# Reshaping a minibinder for a CCHC-type domain-containing protein

The target is a CCHC-type domain-containing protein from *Austropuccinia psidii* MF-1.

Target sequence: MAPRPSLKCAYCKEEGHTATRCTHLAEDLDRRVVRTQGASYLFPNYQRVSMEGNESPKNIVRYFAKEQAELNKKFMEKPVVNPKQEEVNPTEKK

Starting binder: GISLREALRILEDIADDVQYIYQIIDDILNEIIRAAAAGRPSPAARALGLSARQARRIKRILEELHSAAMHTMIRIKRRLVRRIRREQ

Computed backbone of the complex, before any changes:
């Protein structure tokens, strides 16, 4: 019997912890840049994060969030009420 | 009774144990698959009565079950953490 394998996080692909202990996943869930549903990680738009590539779900999710933030910044260049945004809850944002 | 922090610790320990078991089974299935690809006999395949195709099928099912269970435990953990923070 081979030695017991080290724990490997499915979200960030780092060794030494599981997804339940992953600080990266906790941060990304809190920031609402990733969702979980059943066996899947999802983008905020509910599309499934692909698990087929070599990139970790963390890197994929954070790259998508970066790209979305850049697009939002471009379209929100002149907000009407910048310091008092009524839609501070990301899940309520449309 | 159990404090919220004790419940959190127990949940995290359970999740670690579930992951260890999953990784052991996944390693056995991968060895069956690798041996078949190399044209080698696999003692595990013979002992379990599994073909490489059956091993791949079980691997997919196991991965989905494990991921769903882990995500459920993550949601429970997040509720516990929020409760702990409210009580500080």
């Amino acid at each position: 019997m081979a030695p017991r394998p080290s724990l490997k996080c499915a979200y960030c692909k780092e060794e030494g912890h599981t997804a339940t202990r992953c600080t990266h996943l906790a941060e990304d869930l809190d920031r609402r840049v990733v969702r979980t549903q059943g066996a899947s990680y999802l983008f905020p738009n509910y599309q499934r994060v692909s698990m087929e590539g070599n990139e970790s779900p963390k890197n994929i999710v954070r790259y998508f969030a970066k790209e979305q933030a850049e697009l939002n910044k471009k379209f929100m260049e002149k907000p009407v009420v910048n310091p008092k945004q009524e839609e501070v809850n990301p899940t309520e944002k449309k | 009774g159990i404090s919220l922090r004790e419940a959190l610790r127990i949940l995290e320990d359970i999740a670690d144990d579930v992951q260890y078991i999953y990784q052991i089974i996944d390693d056995i299935l991968n060895e069956i698959i690798r041996a078949a690809a190399a044209g080698r006999p696999s003692p595990a395949a013979r002992a379990l009565g599994l073909s490489a195709r059956q091993a791949r099928r079980i691997k997919r099912i196991l991965e989905e079950l494990h991921s769903a269970a882990m995500h459920t435990m993550i949601r429970i953990k997040r509720r516990l953490v929020r409760r702990i923070r409210r009580e500080q």

Every structure here, and every gain or loss in binding, is a computational estimate rather than a measurement.

## Variant 1

We begin with Ile2→Pro, Gln23→Met and His71→Met in the binder. Ile2, in a loop, has no lasting contact. Gln23, on the first helix, hydrogen-bonds to the backbone of target Ser6 and Lys8. His71, on the third helix, rests against target Thr36, Ala39, Ser40 and Tyr41 and hydrogen-bonds to target Gly38, Ser40 and Tyr41.

Is this variant expected to bind less well than the parent sequence, our best design so far? Yes, weaker binding is predicted, and the variant cannot be placed reliably. Methionine probably cannot replace those hydrogen bonds. We keep the parent sequence.

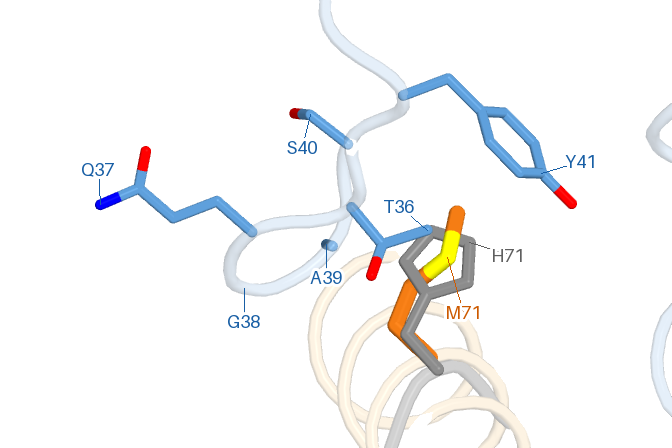
His71→Met beside target Thr36 to Tyr41, with the old side chain gray, the new one orange and target residues blue. The close-ups each come from a single predicted structure, whose polar contacts are dashed; the discussion ignores those that don't recur across predictions.

## Variant 2

Take Glu12→Ile, Ile74→Gln, Arg75→Lys and Arg78→Tyr. Glu12 forms a salt bridge with target Arg21, and Ile74 lies against target Ala19 and Thr20. Arg75 hydrogen-bonds to target Thr36, while Arg78 touches target Leu29 and pairs with target Asp30.

What's the likely effect? Likely a large loss in binding, with no dependable arrangement. Removing two charge pairs and making a nonpolar contact polar could each contribute.

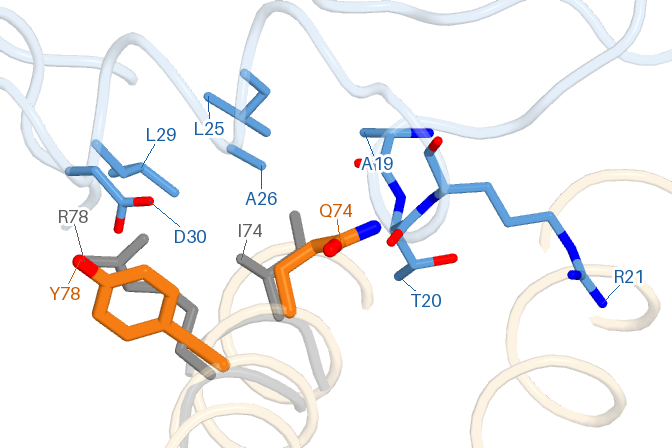
Ile74→Gln and Arg78→Tyr, overlaid on the parent pose, near target Ala19, Thr20, Leu29 and Asp30.

## Variant 3

Now combine Asp13→Asn and Lys77→His with Gln23→Met and His71→Met. Asp13 pairs with target Arg21, Lys77 hydrogen-bonds to the backbone of target Thr20, and Gln23 and His71 hold their original hydrogen bonds.

Can you tell me whether this damages the interface? Yes, binding likely suffers badly, and the docking is uncertain. The decline exceeds that of variant 1, perhaps because more polar contacts are disturbed.

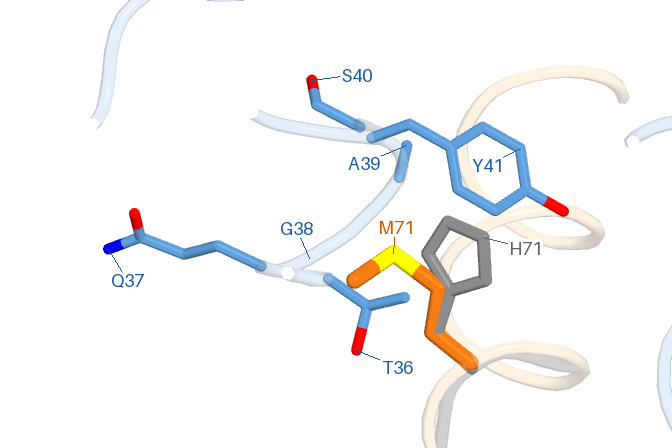
His71→Met, overlaid on the parent pose, beside target Thr36 to Tyr41.

## Variant 4

Consider Glu12→Met, Gln19→Asp and Tyr20→Ser, all on the first helix. Glu12 pairs with target Arg21. Gln19 touches target Leu7 and Thr18 and hydrogen-bonds to the backbone of target Lys8. Tyr20 leans on target Arg4.

Do these disrupt association? No, association is predicted to improve. Met12 lies against target Thr20 and Arg21, Asp19 keeps its packing but now hydrogen-bonds to target Thr18, and Ser20 has no steady partner. Asp13 loses its salt bridge, and Asp16 its packing on target Leu7 and Arg21. A closer fit to the target's Thr18–Arg21 loop may outweigh these losses, though no replacement can be credited alone. This becomes the parent sequence.

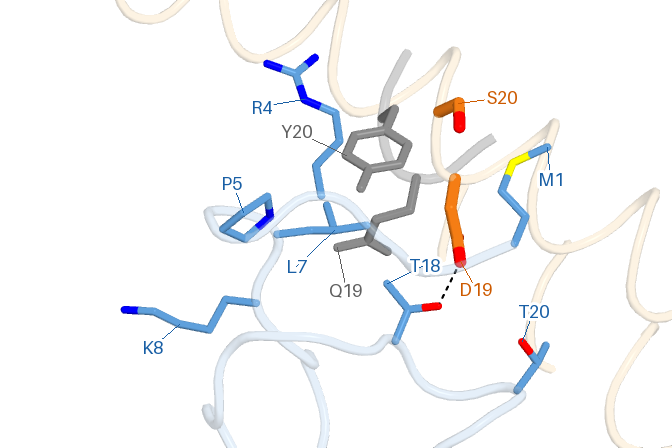
Gln19→Asp and Tyr20→Ser near target Arg4, Leu7, Lys8 and Thr18.

## Variant 5

Ala68→Ser alters a third-helix residue that sits against the target's Gly38–Ala39 loop.

What verdict would you give it? Strongly unfavourable; predicted binding drops, and no clear placement emerges. The added hydroxyl may be shielded from water without finding a hydrogen-bond partner.

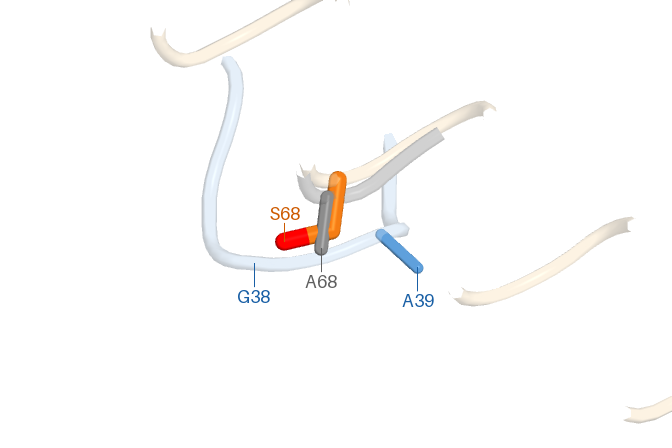
Ala68→Ser, overlaid on the parent pose, beside target Gly38 and Ala39.

## Variant 6

Next come Asp19→Glu, Ser20→Tyr, Leu65→Arg and Met73→Arg. Asp19 touches target Leu7 and hydrogen-bonds to target Thr18. Met73 grazes target Thr20, while Ser20 and Leu65 have no regular partners.

Is binding lost? Yes, it is predicted to decline steeply, leaving the complex poorly defined. Glutamate may overreach the hydrogen bond, or the arginines may disturb the binder's own packing.

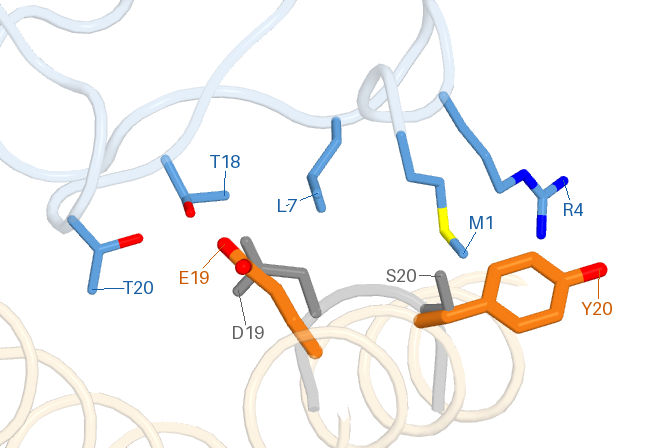
Asp19→Glu and Ser20→Tyr, overlaid on the parent pose, near target Arg4, Leu7 and Thr18.

## Variant 7

Try Asp17→Val, Asp19→Lys and Tyr22→Lys. Asp17 makes no steady contact, Asp19 bonds to target Thr18, and Tyr22 rests on target Leu7.

Is this variant expected to bind less well than the parent sequence? Yes, much weaker binding is predicted, with no trustworthy geometry. Trading acids for lysines may suit this arginine- and lysine-bearing surface poorly. The parent sequence stays.

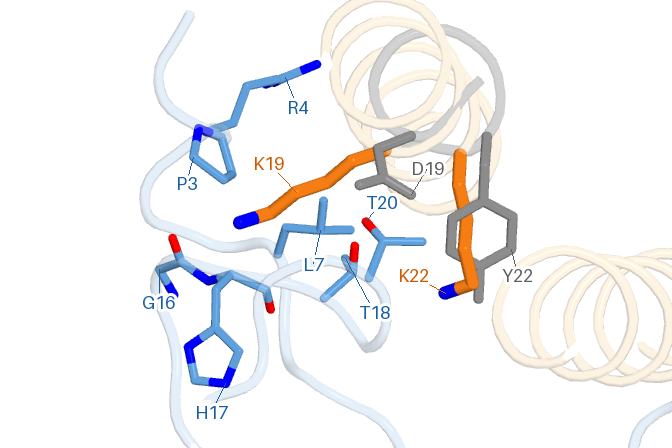
Asp19→Lys and Tyr22→Lys, overlaid on the parent pose, near target Arg4, Leu7 and Thr18.

## Variant 8

Here we have Asp16→Leu, Tyr22→Val and Ile74→Leu. Asp16 pairs with target Arg21, Tyr22 touches target Leu7, and Ile74 covers target Ala19 and Thr20.

What's the likely effect? Likely a severe loss in binding, and the binder's position is unresolved. Leucine cannot form the salt bridge, and the other replacements may loosen the packing.

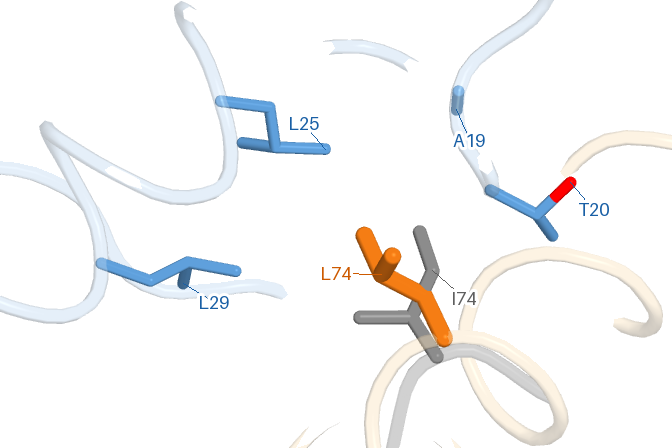
Ile74→Leu, overlaid on the parent pose, near target Ala19, Thr20, Leu25 and Leu29.

## Variant 9

Gln23→Ala shortens a side chain that, in this parent sequence, lies against target Leu7.

Can you tell whether that damages the interface? Yes, binding likely suffers greatly, and no convincing complex appears. Alanine presumably falls short of the leucine. The longer methionine also appeared only in declining variants, so glutamine's amide may matter too.

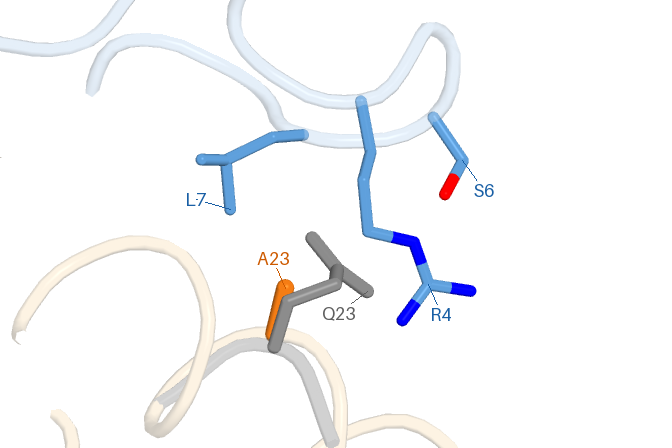
Gln23→Ala, overlaid on the parent pose, near target Arg4, Ser6 and Leu7.

## Variant 10

Consider Ala15→Asn, Ser20→Ala and Glu64→Phe. Ala15 fits against target Thr20, Ser20 has no steady contact, and Glu64 brushes target Ala39.

Do they disrupt association? Yes, the prediction is a major disruption, with no secure placement. Asparagine may crowd a spot that suits a methyl group, although its effect is not isolated.

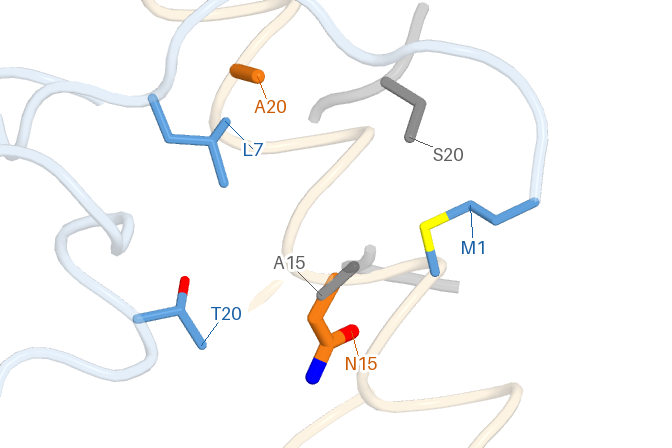
Ala15→Asn and Ser20→Ala near target Met1, Leu7 and Thr20.

## Variant 11

Take Asp17→Glu, Asp19→Trp, Tyr22→Phe and Asp27→Glu. Asp17 has no regular partner, Asp19 bonds to target Thr18, Tyr22 touches target Leu7, and Asp27 pairs with target Arg4.

What is your verdict? Very unfavourable; predicted binding falls, and the orientation is uncertain. The other replacements are conservative, so suspicion falls on the bulky tryptophan, which cannot accept aspartate's hydrogen bond.

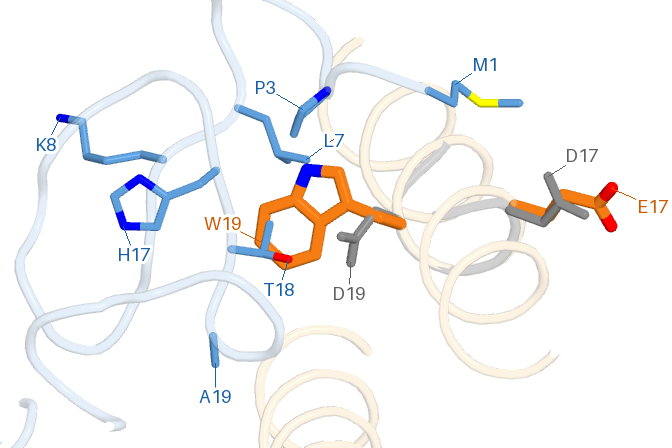
Asp19→Trp and Asp17→Glu, overlaid on the parent pose, near target Leu7, Lys8 and Thr18.

## Variant 12

Ser67→Asn enlarges a polar third-helix residue that touches target Ala39.

Is binding lost? No, it is predicted to be gained. Asn67 still rests on target Ala39, and the binder's His66 now meets target Thr18. The larger side chain may seat the helix better, though the contacts only partly explain the gain. This is the new parent sequence.

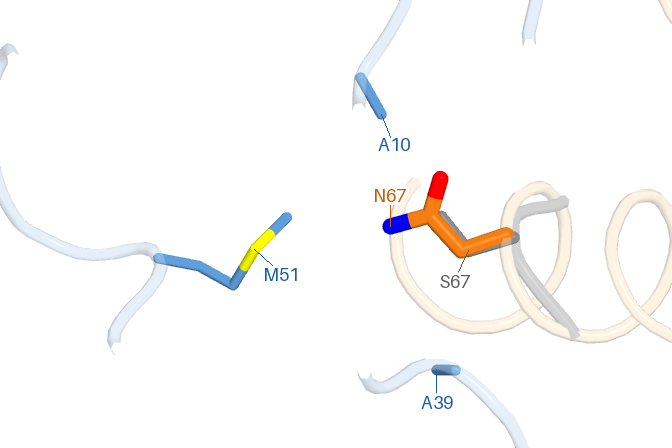
Ser67→Asn near target Ala10, Ala39 and Met51.

## Variant 13

Now make Asp17→Asn, Glu64→Leu, Ala68→Phe and Met70→Glu. Asp17 has no steady contact, Glu64 grazes target Ala39, Ala68 rests on that same alanine, and Met70 touches target Thr20.

Is this variant expected to bind less well than the parent sequence? No, better binding is predicted. Leu64 settles against target Ala39, Phe68 covers target Gly38 and Ala39, and Glu70 touches target Ala19 and hydrogen-bonds to its backbone. Asn67 gains a hydrogen bond to the backbone of target Ala39, His66 loses its contact, and Asn17 remains without one. Nonpolar cover and backbone hydrogen bonds plausibly work together on these small loop residues. All four replacements enter the parent sequence.

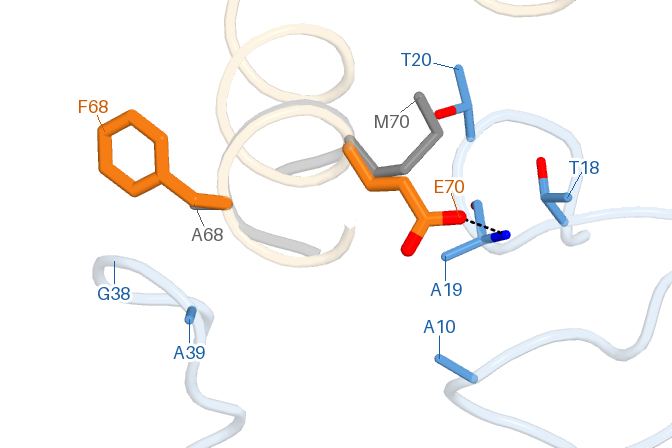
Met70→Glu and Ala68→Phe near target Ala19, Thr20, Gly38 and Ala39.

## Variant 14

Next are Asp19→Glu, Leu64→Tyr and Arg75→Ile. Asp19 bonds to target Thr18, Leu64 lies against target Ala39, and Arg75 now only skims target Thr36.

What's the likely effect? Likely a large loss in binding. Glu19 still touches target Thr18 but without the hydrogen bond, Tyr64 stays on target Ala39, and Ile75 has no steady partner. Gln23 leaves target Leu7, while Asn67's hydrogen bond and Phe68's contact with target Ala39 disappear. Both helices seem to sit less snugly, so we keep the parent sequence.

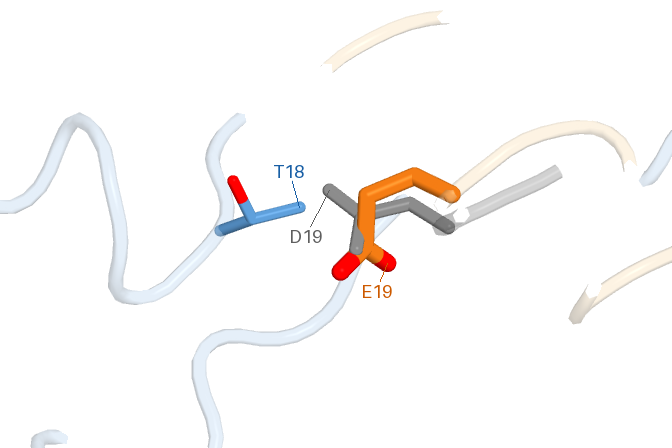
Asp19→Glu beside target Thr18.

## Variant 15

Arg78→Gly removes the side chain that lies along target Leu29 and pairs with target Asp30.

Can you tell me whether this damages the interface? Yes, binding likely suffers heavily, and the complex is ill-defined. Glycine offers neither charge nor packing to this target helix and may also weaken the binder's own helix.

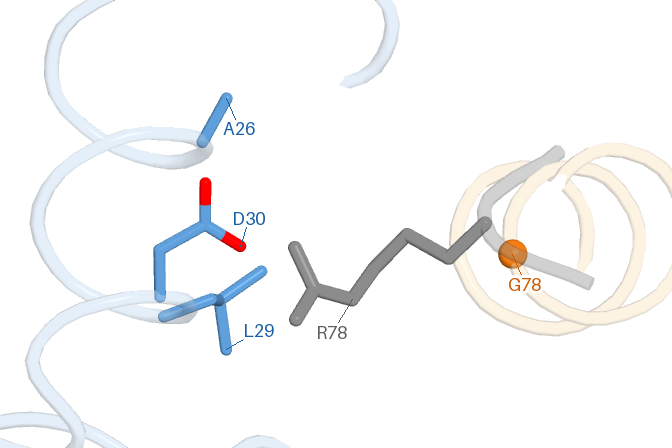
Arg78→Gly, overlaid on the parent pose, near target Ala26, Leu29 and Asp30.

## Variant 16

Phe68→Ile exchanges the ring over target Gly38 and Ala39 for a branched side chain.

Does it disrupt association? Yes, association is predicted to weaken sharply, with no reliable docking. Alanine and phenylalanine are both accommodated here, so size alone explains little. Isoleucine's branch near the backbone may obstruct the close approach that a flat ring allows.

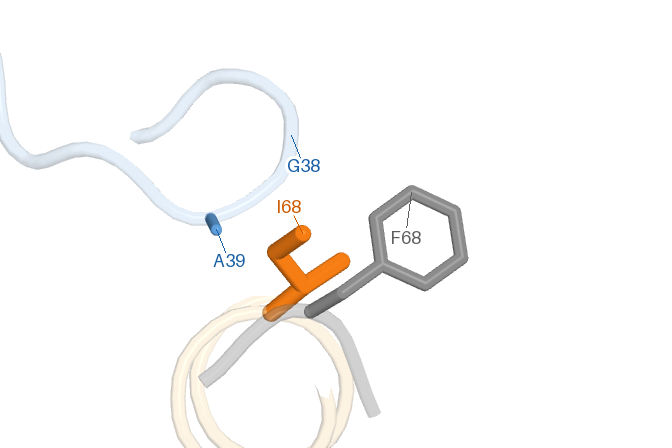
Phe68→Ile, overlaid on the parent pose, beside target Gly38 and Ala39.

## Variant 17

Asp16→Leu now comes alone, at the residue that forms a salt bridge with target Arg21.

What verdict would you give? Strongly unfavourable; computed binding goes down, and the placement is doubtful. Leucine has a similar shape but no charge, which suggests that the charge pair matters. It could also account for variant 8.

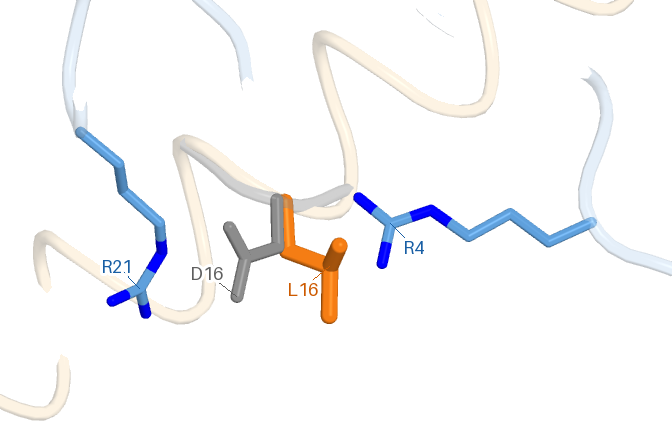
Asp16→Leu, overlaid on the parent pose, near target Arg4 and Arg21.

## Variant 18

Take Glu70→Leu, Ile74→Leu and Arg75→Val. Glu70 bonds to the backbone of target Ala19, Ile74 rests on target Ala19 and Thr20, and Arg75 brushes target Thr36.

Is binding lost? Yes, a steep decline is predicted, with no settled arrangement. Losing the hydrogen bond may contribute, but earlier parent sequences managed with methionine at 70, so the other replacements are also suspects.

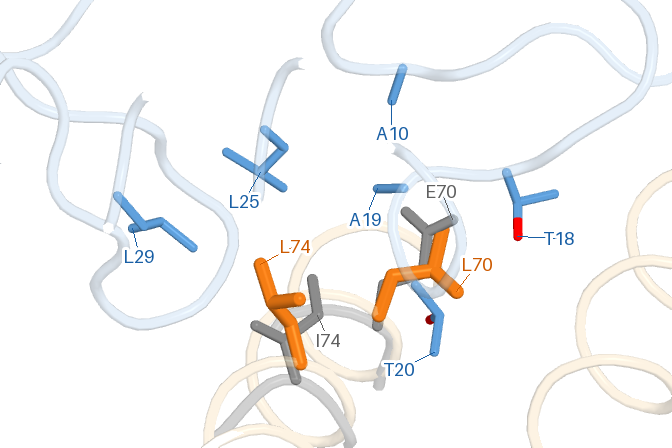
Glu70→Leu and Ile74→Leu, overlaid on the parent pose, near target Ala19, Thr20 and Leu29.

## Variant 19

Asn67→Val replaces the amide that touches target Ala39 and hydrogen-bonds to its backbone.

Is this variant expected to bind less well than the parent sequence? Yes, far weaker binding is predicted, and the binder cannot be positioned with confidence. Serine and asparagine are both polar, whereas valine may cover backbone groups without satisfying them.

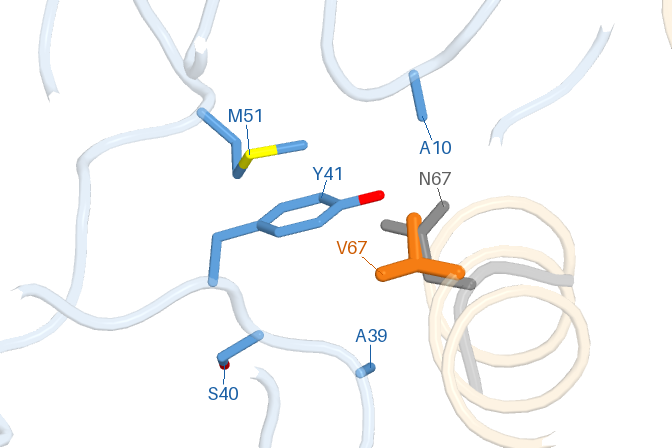
Asn67→Val, overlaid on the parent pose, near target Ala39, Ser40 and Tyr41.

## What the target wants

The best design is variant 13, which also carries the replacements of variants 4 and 12. It is predicted to bind far better than the starting binder, through a confidently modelled interface.

Final binder: GISLREALRILMDIADNVDSIYQIIDDILNEIIRAAAAGRPSPAARALGLSARQARRIKRILELLHNFAEHTMIRIKRRLVRRIRREQ

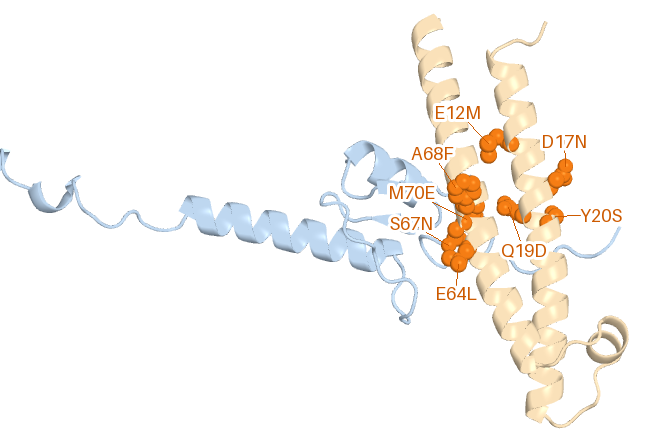
The final complex, with the target pale blue, the binder pale orange and the side chains that differ from the start as orange spheres.

On the binder's first helix, the predictions favor an acid at 16 for target Arg21 and glutamine at 23 against target Leu7. With less direct evidence, they favor a short hydrogen-bond acceptor, Asp19, for target Thr18, and nonpolar Met12 and small Ala15 against target Thr20.

On the third helix, they favor polar Asn67 and flat, nonpolar Phe68 at the target's Gly38–Ala39 loop, and long, positive Arg78 for target Leu29 and Asp30. Leu64 adds cover on target Ala39, and His71 packs and hydrogen-bonds along target Thr36 to Tyr41. Glu70 and Lys77 bond to the backbone of target Ala19 and Thr20, respectively, while Ile74 covers both. These latter positions are changed only in combination, so their individual worth is less certain.

The predictions argue against removing the charges at 16 or 78, trimming 23 to alanine, and placing valine at 67 or serine or isoleucine at 68. Replacing Asp19 with a longer side chain, or His71 with methionine, also looks risky.